Student: What chemical problem does this site pose for an antibody?

Tutor: The target is a cupin type-2 domain-containing protein from unclassified Candidatus Rokubacteria. Its site mixes hydrophobic side chains, glycine-rich loops and charges of both signs, so a binder must cover nonpolar surface without stranding polar groups. All structures and outcomes here are computed predictions, untested by experiment.

Student: The target sequence is MKGVDIKVMSTIELAPDMPGHQLRIRTITFEPGGKVGVHSHKDRPAFAYIREGMLTELRDGGYVKQYKPGDVLTESRDVTHSAENRGKSKLVIVGVDVIKKP

The starting antibody Fv, numbered sequentially along each chain, is VH: EVQLVESGGGLVQPGGSLRLSCAASGFTISNKAMSWVRQAPGKGLEWVSLIQKDGNTVYADSVKGRFIISRDNSKNTLYLQMNSLRAEDTAVYYCARLKLPFYFDVWGQGTTVTVSS VL: DIQLTQSPSFLSASVGDRVTITCRASQGGGGDVAWYQQKPGKAPKLLIYGDDKLASGVPSRFSGSGSGTEFKLTISSLQPEDFATYYCQQFDERPRVTFGQGTRLEIK

Predicted complex (target, then binder):
């Protein structure tokens, strides 16, 4: 990841229903030109809410989408994508995901 | 094992039509974005067209309205229908597979189109 | 539309030399840059994707760098098989594809 800062805000244990898993909420901040490389959500379903700035998403299949404040990315298990801040100002995202505990 | 093989090139008169084919093996073409890229003799690479996974198409301005990119998923084959051909369309035509974060990881060997009287 | 300008357009160098090719985008916000090598009569071959990631099977003497509007391909020690034409490539948001005009690298 280039030009990206991640802050874990909180987690919820999902035991006993989903042992070994957590629901996690993070703030993800992209400087101008910041990038998160190609990754899959197959094992980590998520939502990303755009709080500030504009996100450019590249999805498998040749798709480019731009998201503005108030928009939500739905990152279901079939999503493989990358994310970029192509703008000149800071991009701030609130991400919620289900993760397997380290 | 992933391969792209172009065919259908040849000599054609200005104003004529030609259809290029690109047979894919080692992957399922309907799951990918695919592109045509051409190279005129002694010149650089010029992007021609792209088809997205959902079937939406994008064209370079130089070919828009004359060329049609398409695919037949049952034959695992990409096509380029070229109409109203001009001398400046003379080139080697490559098909290529698009991968994230948007680069062409697999190219065919190309097929030559010559548009001349 | 984004235009990609490579410099130099032509370069003569010796085996063992370190070579750098620059790709400049006419505006920012164009996304990641990929680099391709092409030998006469052959299809282009991917070298670098995502600005700086080495493609599978490509020798480690190749590297990519850059951000914003300026991107570079570096060959740390030229080998005889590296004499070829090199292209940079970028996507925009529509998505439209642009290639640089090419840099021809020849034996001195």
């Amino acid at each position: 990841m280039k030009g990206v800062d991640i802050k874990v805000m909180s987690t919820i244990e999902l035991a006993p229903d989903m042992p070994g898993h957590q629901l996690r909420i993070r703030t993800i901040t992209f400087e101008p030109g910041g990038k998160v490389g190609v990754h899959s959500h197959k094992d980590r379903p998520a939502f990303a809410y755009i709080r500030e700035g504009m996100l450019t998403e590249l999805r498998d299949g040749g798709y480019v989408k731009q998201y503005k404040p108030g928009d939500v990315l739905t990152e279901s298990r079939d999503v493989t994508h990358s994310a970029e801040n192509r703008g000149k100002s800071k991009l701030v995202i609130v991400g919620v995901d289900v993760i397997k505990k380290p | 094992e992933v391969q792209l093989v172009e065919s259908g090139g040849g000599l054609v008169q200005p104003g004529g039509s030609l259809r290029l084919s690109c047979a894919a093996s080692g992957f399922t073409i309907s799951n990918k974005a695919m592109s045509w890229v051409r190279q005129a003799p002694g010149k650089g690479l010029e992007w021609v067209s792209l088809i997205q996974k959902d079937g939406n198409t994008v064209y370079a301005d130089s070919v828009k309205g004359r060329f049609i990119i398409s695919r037949d998923n049952s034959k695992n084959t990409l096509y380029l229908q070229m109409n109203s051909l001009r001398a400046e369309d003379t080139a080697v035509y490559y098909c290529a597979r698009l991968k994230l974060p948007f680069y062409f990881d697999v190219w065919g060997q190309g097929t030559t189109v010559t548009v001349s009287s | 539309d984004i235009q990609l300008t490579q410099s130099p357009s032509f370069l003569s160098a010796s085996v063992g030399d370190r070579v750098t090719i620059t790709c400049r985008a006419s505006q920012g916000g164009g996304g990641d840059v990929a680099w391709y090598q092409q030998k006469p009569g052959k299809a282009p071959k991917l070298l670098i994707y995502g600005d700086d990631k080495l493609a599978s099977g490509v020798p480690s003497r190749f590297s990519g760098s850059g951000s914003g509007t300026e991107f570079k391909l570096t060959i740390s020690s030229l080998q005889p098989e590296d004499f070829a034409t090199y292209y940079c490539q970028q996507f925009d948001e529509r998505p439209r594809v642009t290639f640089g005009q090419g840099t021809r690298l020849e034996i001195k």

Where do they meet?

Tutor: Heavy-chain L100 and F102 flank the target's L58, and heavy-chain residues 52 to 54 follow its G61 to Y63. Light-chain aspartates pair with the target's K2 and K35.

Student: What happens with heavy-chain L to V at position 100, plus light-chain D to N at positions 51 and 92?

Tutor: This mutant scores about level with the start, which remains the working design. Valine keeps the target's V38 and L58 and meets D60, but loses R59, T80 and H81. Light-chain N51 gives up a salt bridge to target K35, while position 92 stays peripheral.

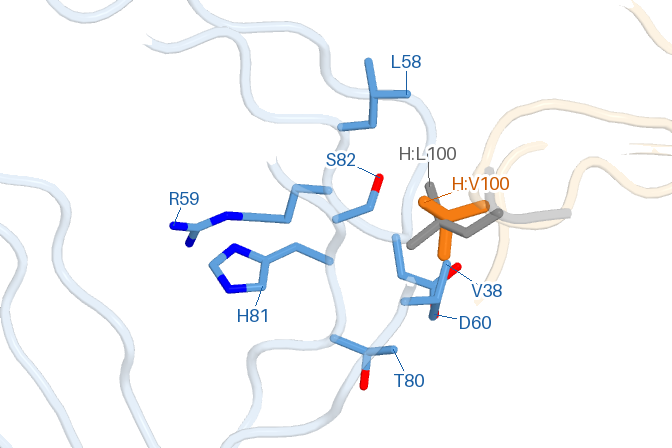
Heavy-chain L to V at position 100 near target V38, L58 and H81, with the old side chain gray, the new orange and target residues blue. Throughout, dashed lines are the polar contacts of just the one model drawn; the text counts only contacts that most of the models share.

Student: And light-chain G to L at position 31 with E to I at position 93?

Tutor: The modelled interface improves, and this becomes the working design. Where glycine hardly reached the target, leucine lies against its L58 and R86. Position 93 trades the target's Q66 for V64. Covering more nonpolar surface plausibly helps, though the swaps' contributions cannot be separated.

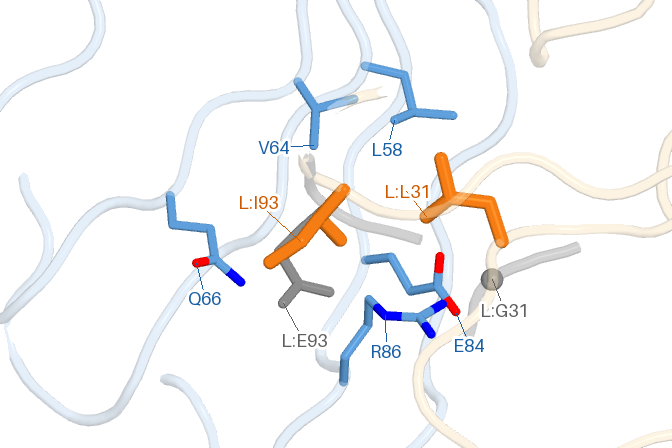
Light-chain G to L at position 31 and E to I at position 93, with target L58, V64, Q66 and R86.

Student: What about heavy-chain Q to L at position 52 with light-chain G to Y at position 30?

Tutor: Little changes overall, so neither is kept. Leucine still touches the target's G62 but lacks glutamine's hydrogen bond to that backbone. Tyrosine only grazes target R86, which glycine hydrogen-bonded through its backbone. A new light-chain bond to target K35 may compensate.

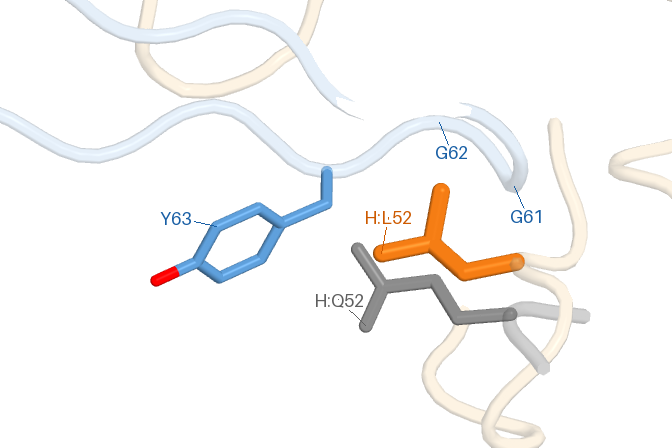
Heavy-chain Q to L at position 52, beside target G61, G62 and Y63.

Student: Suppose heavy-chain L goes to W at position 100.

Tutor: The modelled interface deteriorates sharply, and leucine stays. Tryptophan touches the same target residues plus S82, but heavy-chain residues 52 to 54 lose contacts with target Y63. The bulky ring probably fits only by disturbing the neighbouring loop's hold.

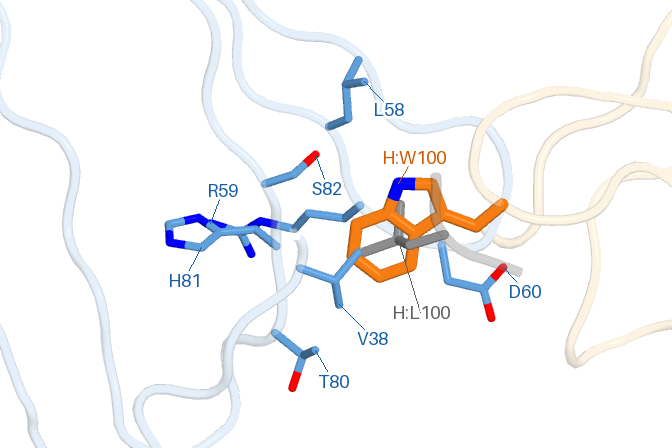
Heavy-chain L to W at position 100, among target V38, L58, H81 and S82.

Student: How do heavy-chain K to R at position 32 and K to T at position 53 fare?

Tutor: They score about even with the working design and are dropped. Arginine loses lysine's salt bridge to the target's D60. Threonine preserves the backbone bond to target G61 and adds hydrogen bonds to Y63, so gain and loss may cancel.

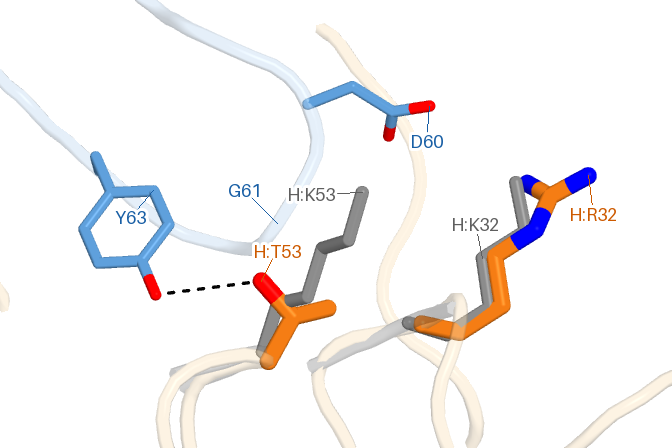
Heavy-chain K to T at position 53 and K to R at position 32, with target D60, G61 and Y63.

Student: And heavy-chain L to N at position 98 and F to N at position 102, with light-chain D to E at position 51?

Tutor: That mutant scores far below the working design, and its placement is too uncertain to interpret. Heavy-chain F102 covered the target's L58, G62, Y63 and V64, whereas the other two residues made only glancing contact. Losing the ring is the likeliest cause, though not an isolated one.

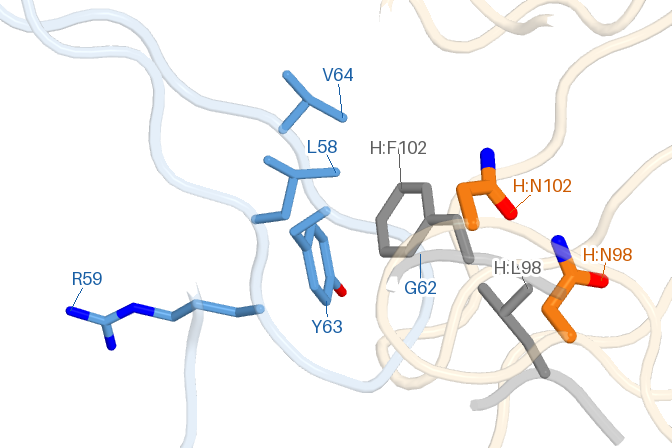
Heavy-chain F to N at position 102 and L to N at position 98, near target L58, Y63 and V64.

Student: What about heavy-chain F to Y at position 102 alone?

Tutor: The modelled interface deteriorates, so phenylalanine stays. Tyrosine keeps the packing and adds hydrogen bonds to the backbone of target R59, G62 and Y63. The contacts don't explain the drop; perhaps those bonds fail to repay stripping water from the hydroxyl.

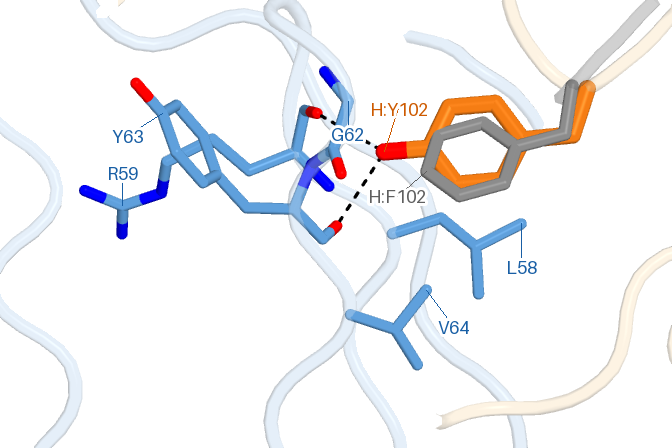
Heavy-chain F to Y at position 102, against target L58, R59, G62, Y63 and V64.

Student: And light-chain G to Y at position 29?

Tutor: It scores above the working design and replaces it. Glycine offered a backbone bond to the target's R86; tyrosine rests across R86, G87 and K88. Light-chain L31 also moves from target L58 toward G33 and E84. A ring probably suits the long carbon stems of arginine and lysine.

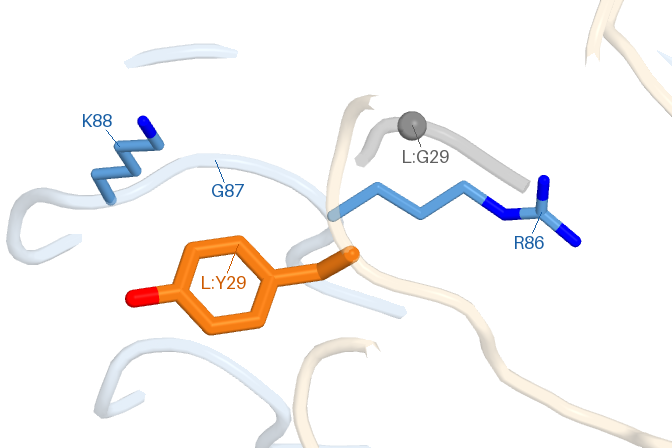
Light-chain G to Y at position 29 by target R86, G87 and K88, with the old binder laid onto the new pose.

Student: Take heavy-chain D to N at position 54, with light-chain Y to F at position 29 and I to D at position 93.

Tutor: The modelled interface deteriorates, and none is adopted. Asparagine loses a side-chain hydrogen bond to the target's Y63. Phenylalanine holds target R86 but not G87 or K88, and aspartate scarcely meets V64 and Q66, where isoleucine packed. The reduced light-chain packing looks a plausible cause.

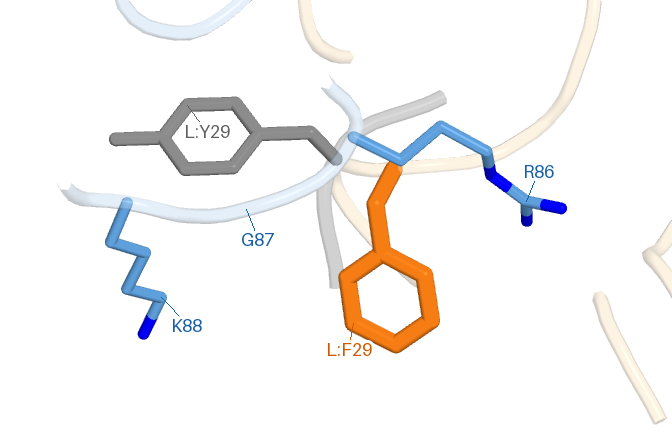
Light-chain Y to F at position 29, near target R86, G87 and K88.

Student: What does light-chain F to L at position 91 do?

Tutor: It makes no real difference and is not kept. The ring's packing against target L58, V64 and R86 goes, but the backbone bond to R86 survives, and light-chain D32 gains a salt bridge there. The ring seems dispensable.

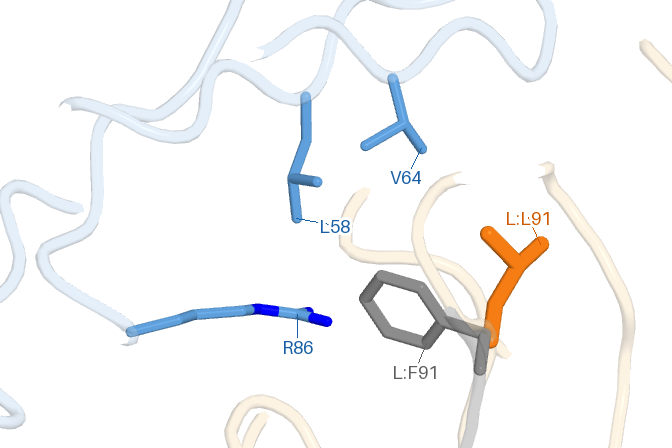
Light-chain F to L at position 91, with target L58, V64 and R86.

Student: And heavy-chain K to F at position 53 with L to F at position 100?

Tutor: This scores well below the working design. Each ring keeps its predecessor's target partners, yet the binder shifts, and heavy-chain Q52 and D54 lose contacts along target G62 and Y63. The resemblance to the tryptophan mutant suggests crowding at position 100.

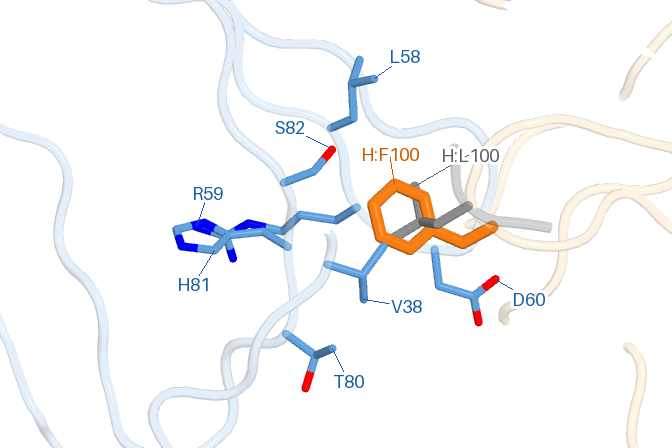
Heavy-chain L to F at position 100, among target V38, L58, R59 and H81.

Student: How about heavy-chain L to K at position 100 with light-chain I to L at position 93?

Tutor: The modelled interface deteriorates severely, leaving no reliable binding arrangement. Lysine would put a charge where leucine sat against the target's V38 and L58. That seems costlier than exchanging similar side chains beside target V64, but the pairing leaves it unproven.

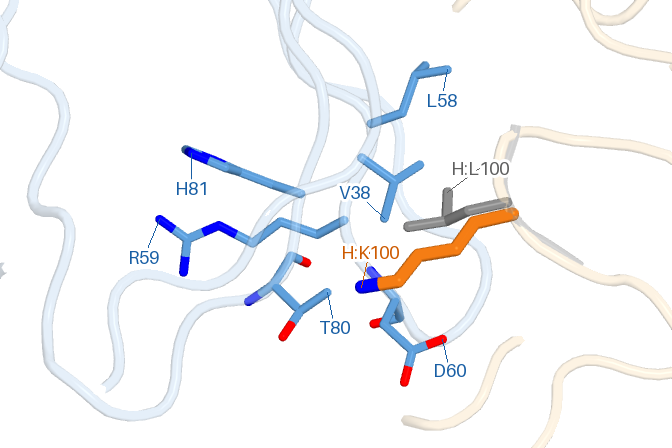
Heavy-chain L to K at position 100, laid onto the earlier design's pose near target V38, L58 and H81.

Student: And light-chain Y to F at position 29 with F to V at position 91?

Tutor: The pair scores below the working design, which stands. Neither new residue holds a stable contact, where the old ones covered target R86 to K88, L58 and V64. Both mutants with phenylalanine at light-chain 29 decline, hinting that the hydroxyl matters, although each carries other swaps.

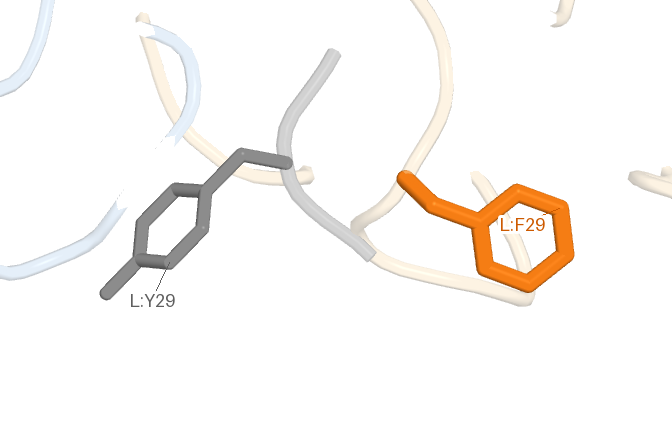
Light-chain Y to F at position 29, with the old binder laid onto the new pose and no target residue close enough to draw.

Student: What of light-chain I to M at position 93?

Tutor: The modelled interface holds steady, and isoleucine remains. Methionine keeps the target's V64 and Q66 and also reaches T56 and R86. Either nonpolar side chain appears adequate.

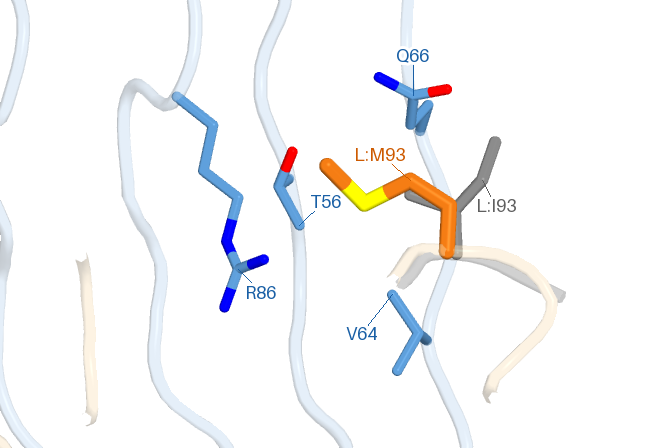
Light-chain I to M at position 93, with target T56, V64, Q66 and R86.

Student: Now heavy-chain D to N at position 54 with V to I at position 58?

Tutor: The modelled interface improves, giving a new working design. Asparagine retains packing and a backbone bond with the target's Y63 but loses the side-chain bond. Position 58 has no lasting contact either way, so contacts don't explain the gain. It does suggest that the earlier mutant containing this asparagine suffered from its light-chain swaps.

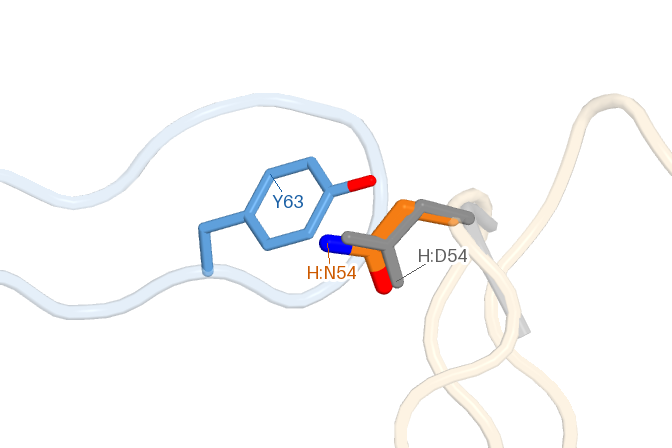
Heavy-chain D to N at position 54, beside target Y63.

Student: And light-chain G to T at position 30?

Tutor: It scores much the same, so glycine stays. Neither residue settles against the target, which probably explains the indifference.

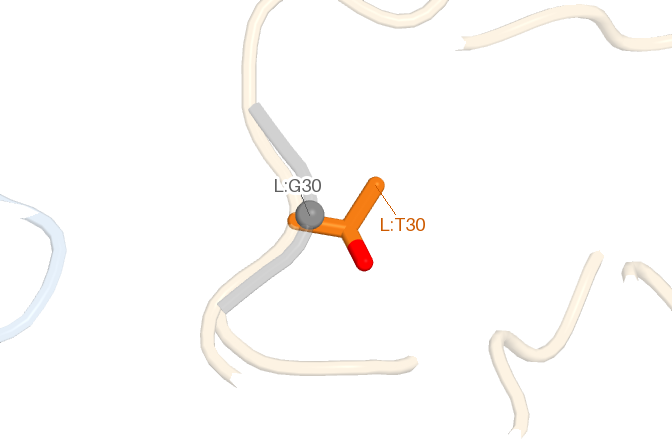
Light-chain G to T at position 30, with no target residue near enough to draw.

Student: What about light-chain Y to S at position 29 with L to K at position 31?

Tutor: The modelled interface deteriorates, and both are discarded. Tyrosine spanned the target's P32, G33 and R86 to K88; serine reaches only R86. Lysine still touches target E84 and bonds to the G33 backbone, but loses leucine's backbone bond to R86. Shrinking the covered surface likely hurts.

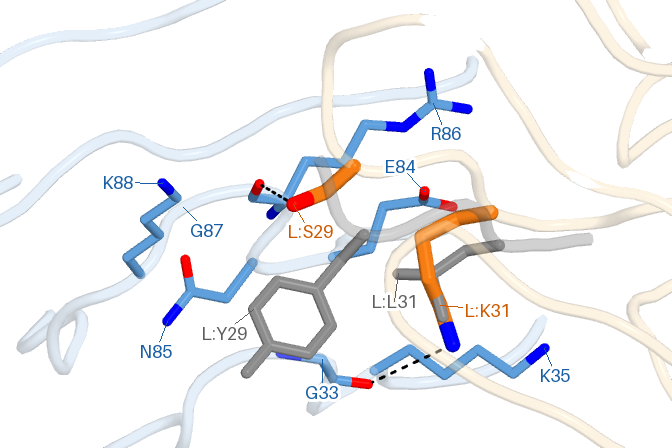
Light-chain L to K at position 31 and Y to S at position 29, near target G33, E84, R86 and K88.

Student: And heavy-chain I to V at position 29 and Q to K at position 52, with light-chain V to S at position 97?

Tutor: This scores above the working design and is carried forward. Only position 52 touches the target, where lysine keeps G62 but loses glutamine's hydrogen bond and Y63 contact. Heavy-chain N54 and F102 also leave target Y63, while heavy-chain K32 regains its salt bridge to D60 and light-chain L31 bonds to the target's K35. That resettling may help, but no single swap can be credited.

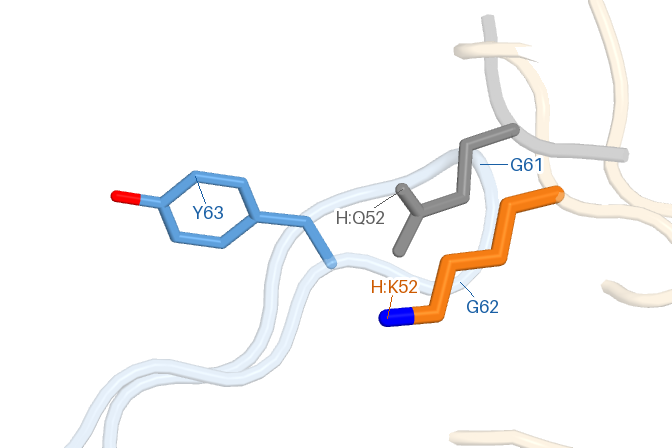
Heavy-chain Q to K at position 52, by target G61, G62 and Y63.

Student: Which design comes out best?

Tutor: That last mutant, which scores far above the start with a confidently predicted interface. Its sequence is VH: EVQLVESGGGLVQPGGSLRLSCAASGFTVSNKAMSWVRQAPGKGLEWVSLIKKNGNTIYADSVKGRFIISRDNSKNTLYLQMNSLRAEDTAVYYCARLKLPFYFDVWGQGTTVTVSS VL: DIQLTQSPSFLSASVGDRVTITCRASQGYGLDVAWYQQKPGKAPKLLIYGDDKLASGVPSRFSGSGSGTEFKLTISSLQPEDFATYYCQQFDIRPRSTFGQGTRLEIK

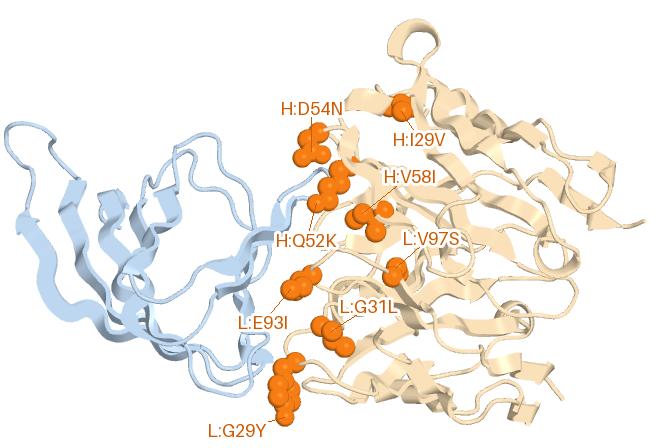
The final complex, with the target pale blue, the binder pale orange and side chains that differ from the start as orange spheres.

Student: So what does this target want?

Tutor: The predictions favor a snug nonpolar centre: leucine at heavy-chain 100 against the target's V38 and L58, and phenylalanine at heavy-chain 102 over L58 and V64. They favor tyrosine at light-chain 29 across target R86 and K88, leucine at light-chain 31, and isoleucine or methionine at light-chain 93 beside target V64.

Around that centre, the best model keeps backbone bonds from heavy-chain 53 to target G61 and from light-chain 91 to target R86. Heavy-chain K32 pairs with the target's D60, and light-chain aspartates with its K2, K35 and R86.

The predictions argue against rings or a positive charge at heavy-chain 100, polar groups at heavy-chain 102, and trimming the light-chain tyrosine, though several of those swaps appear only in combination. Extra contacts alone do not make a better modelled interface.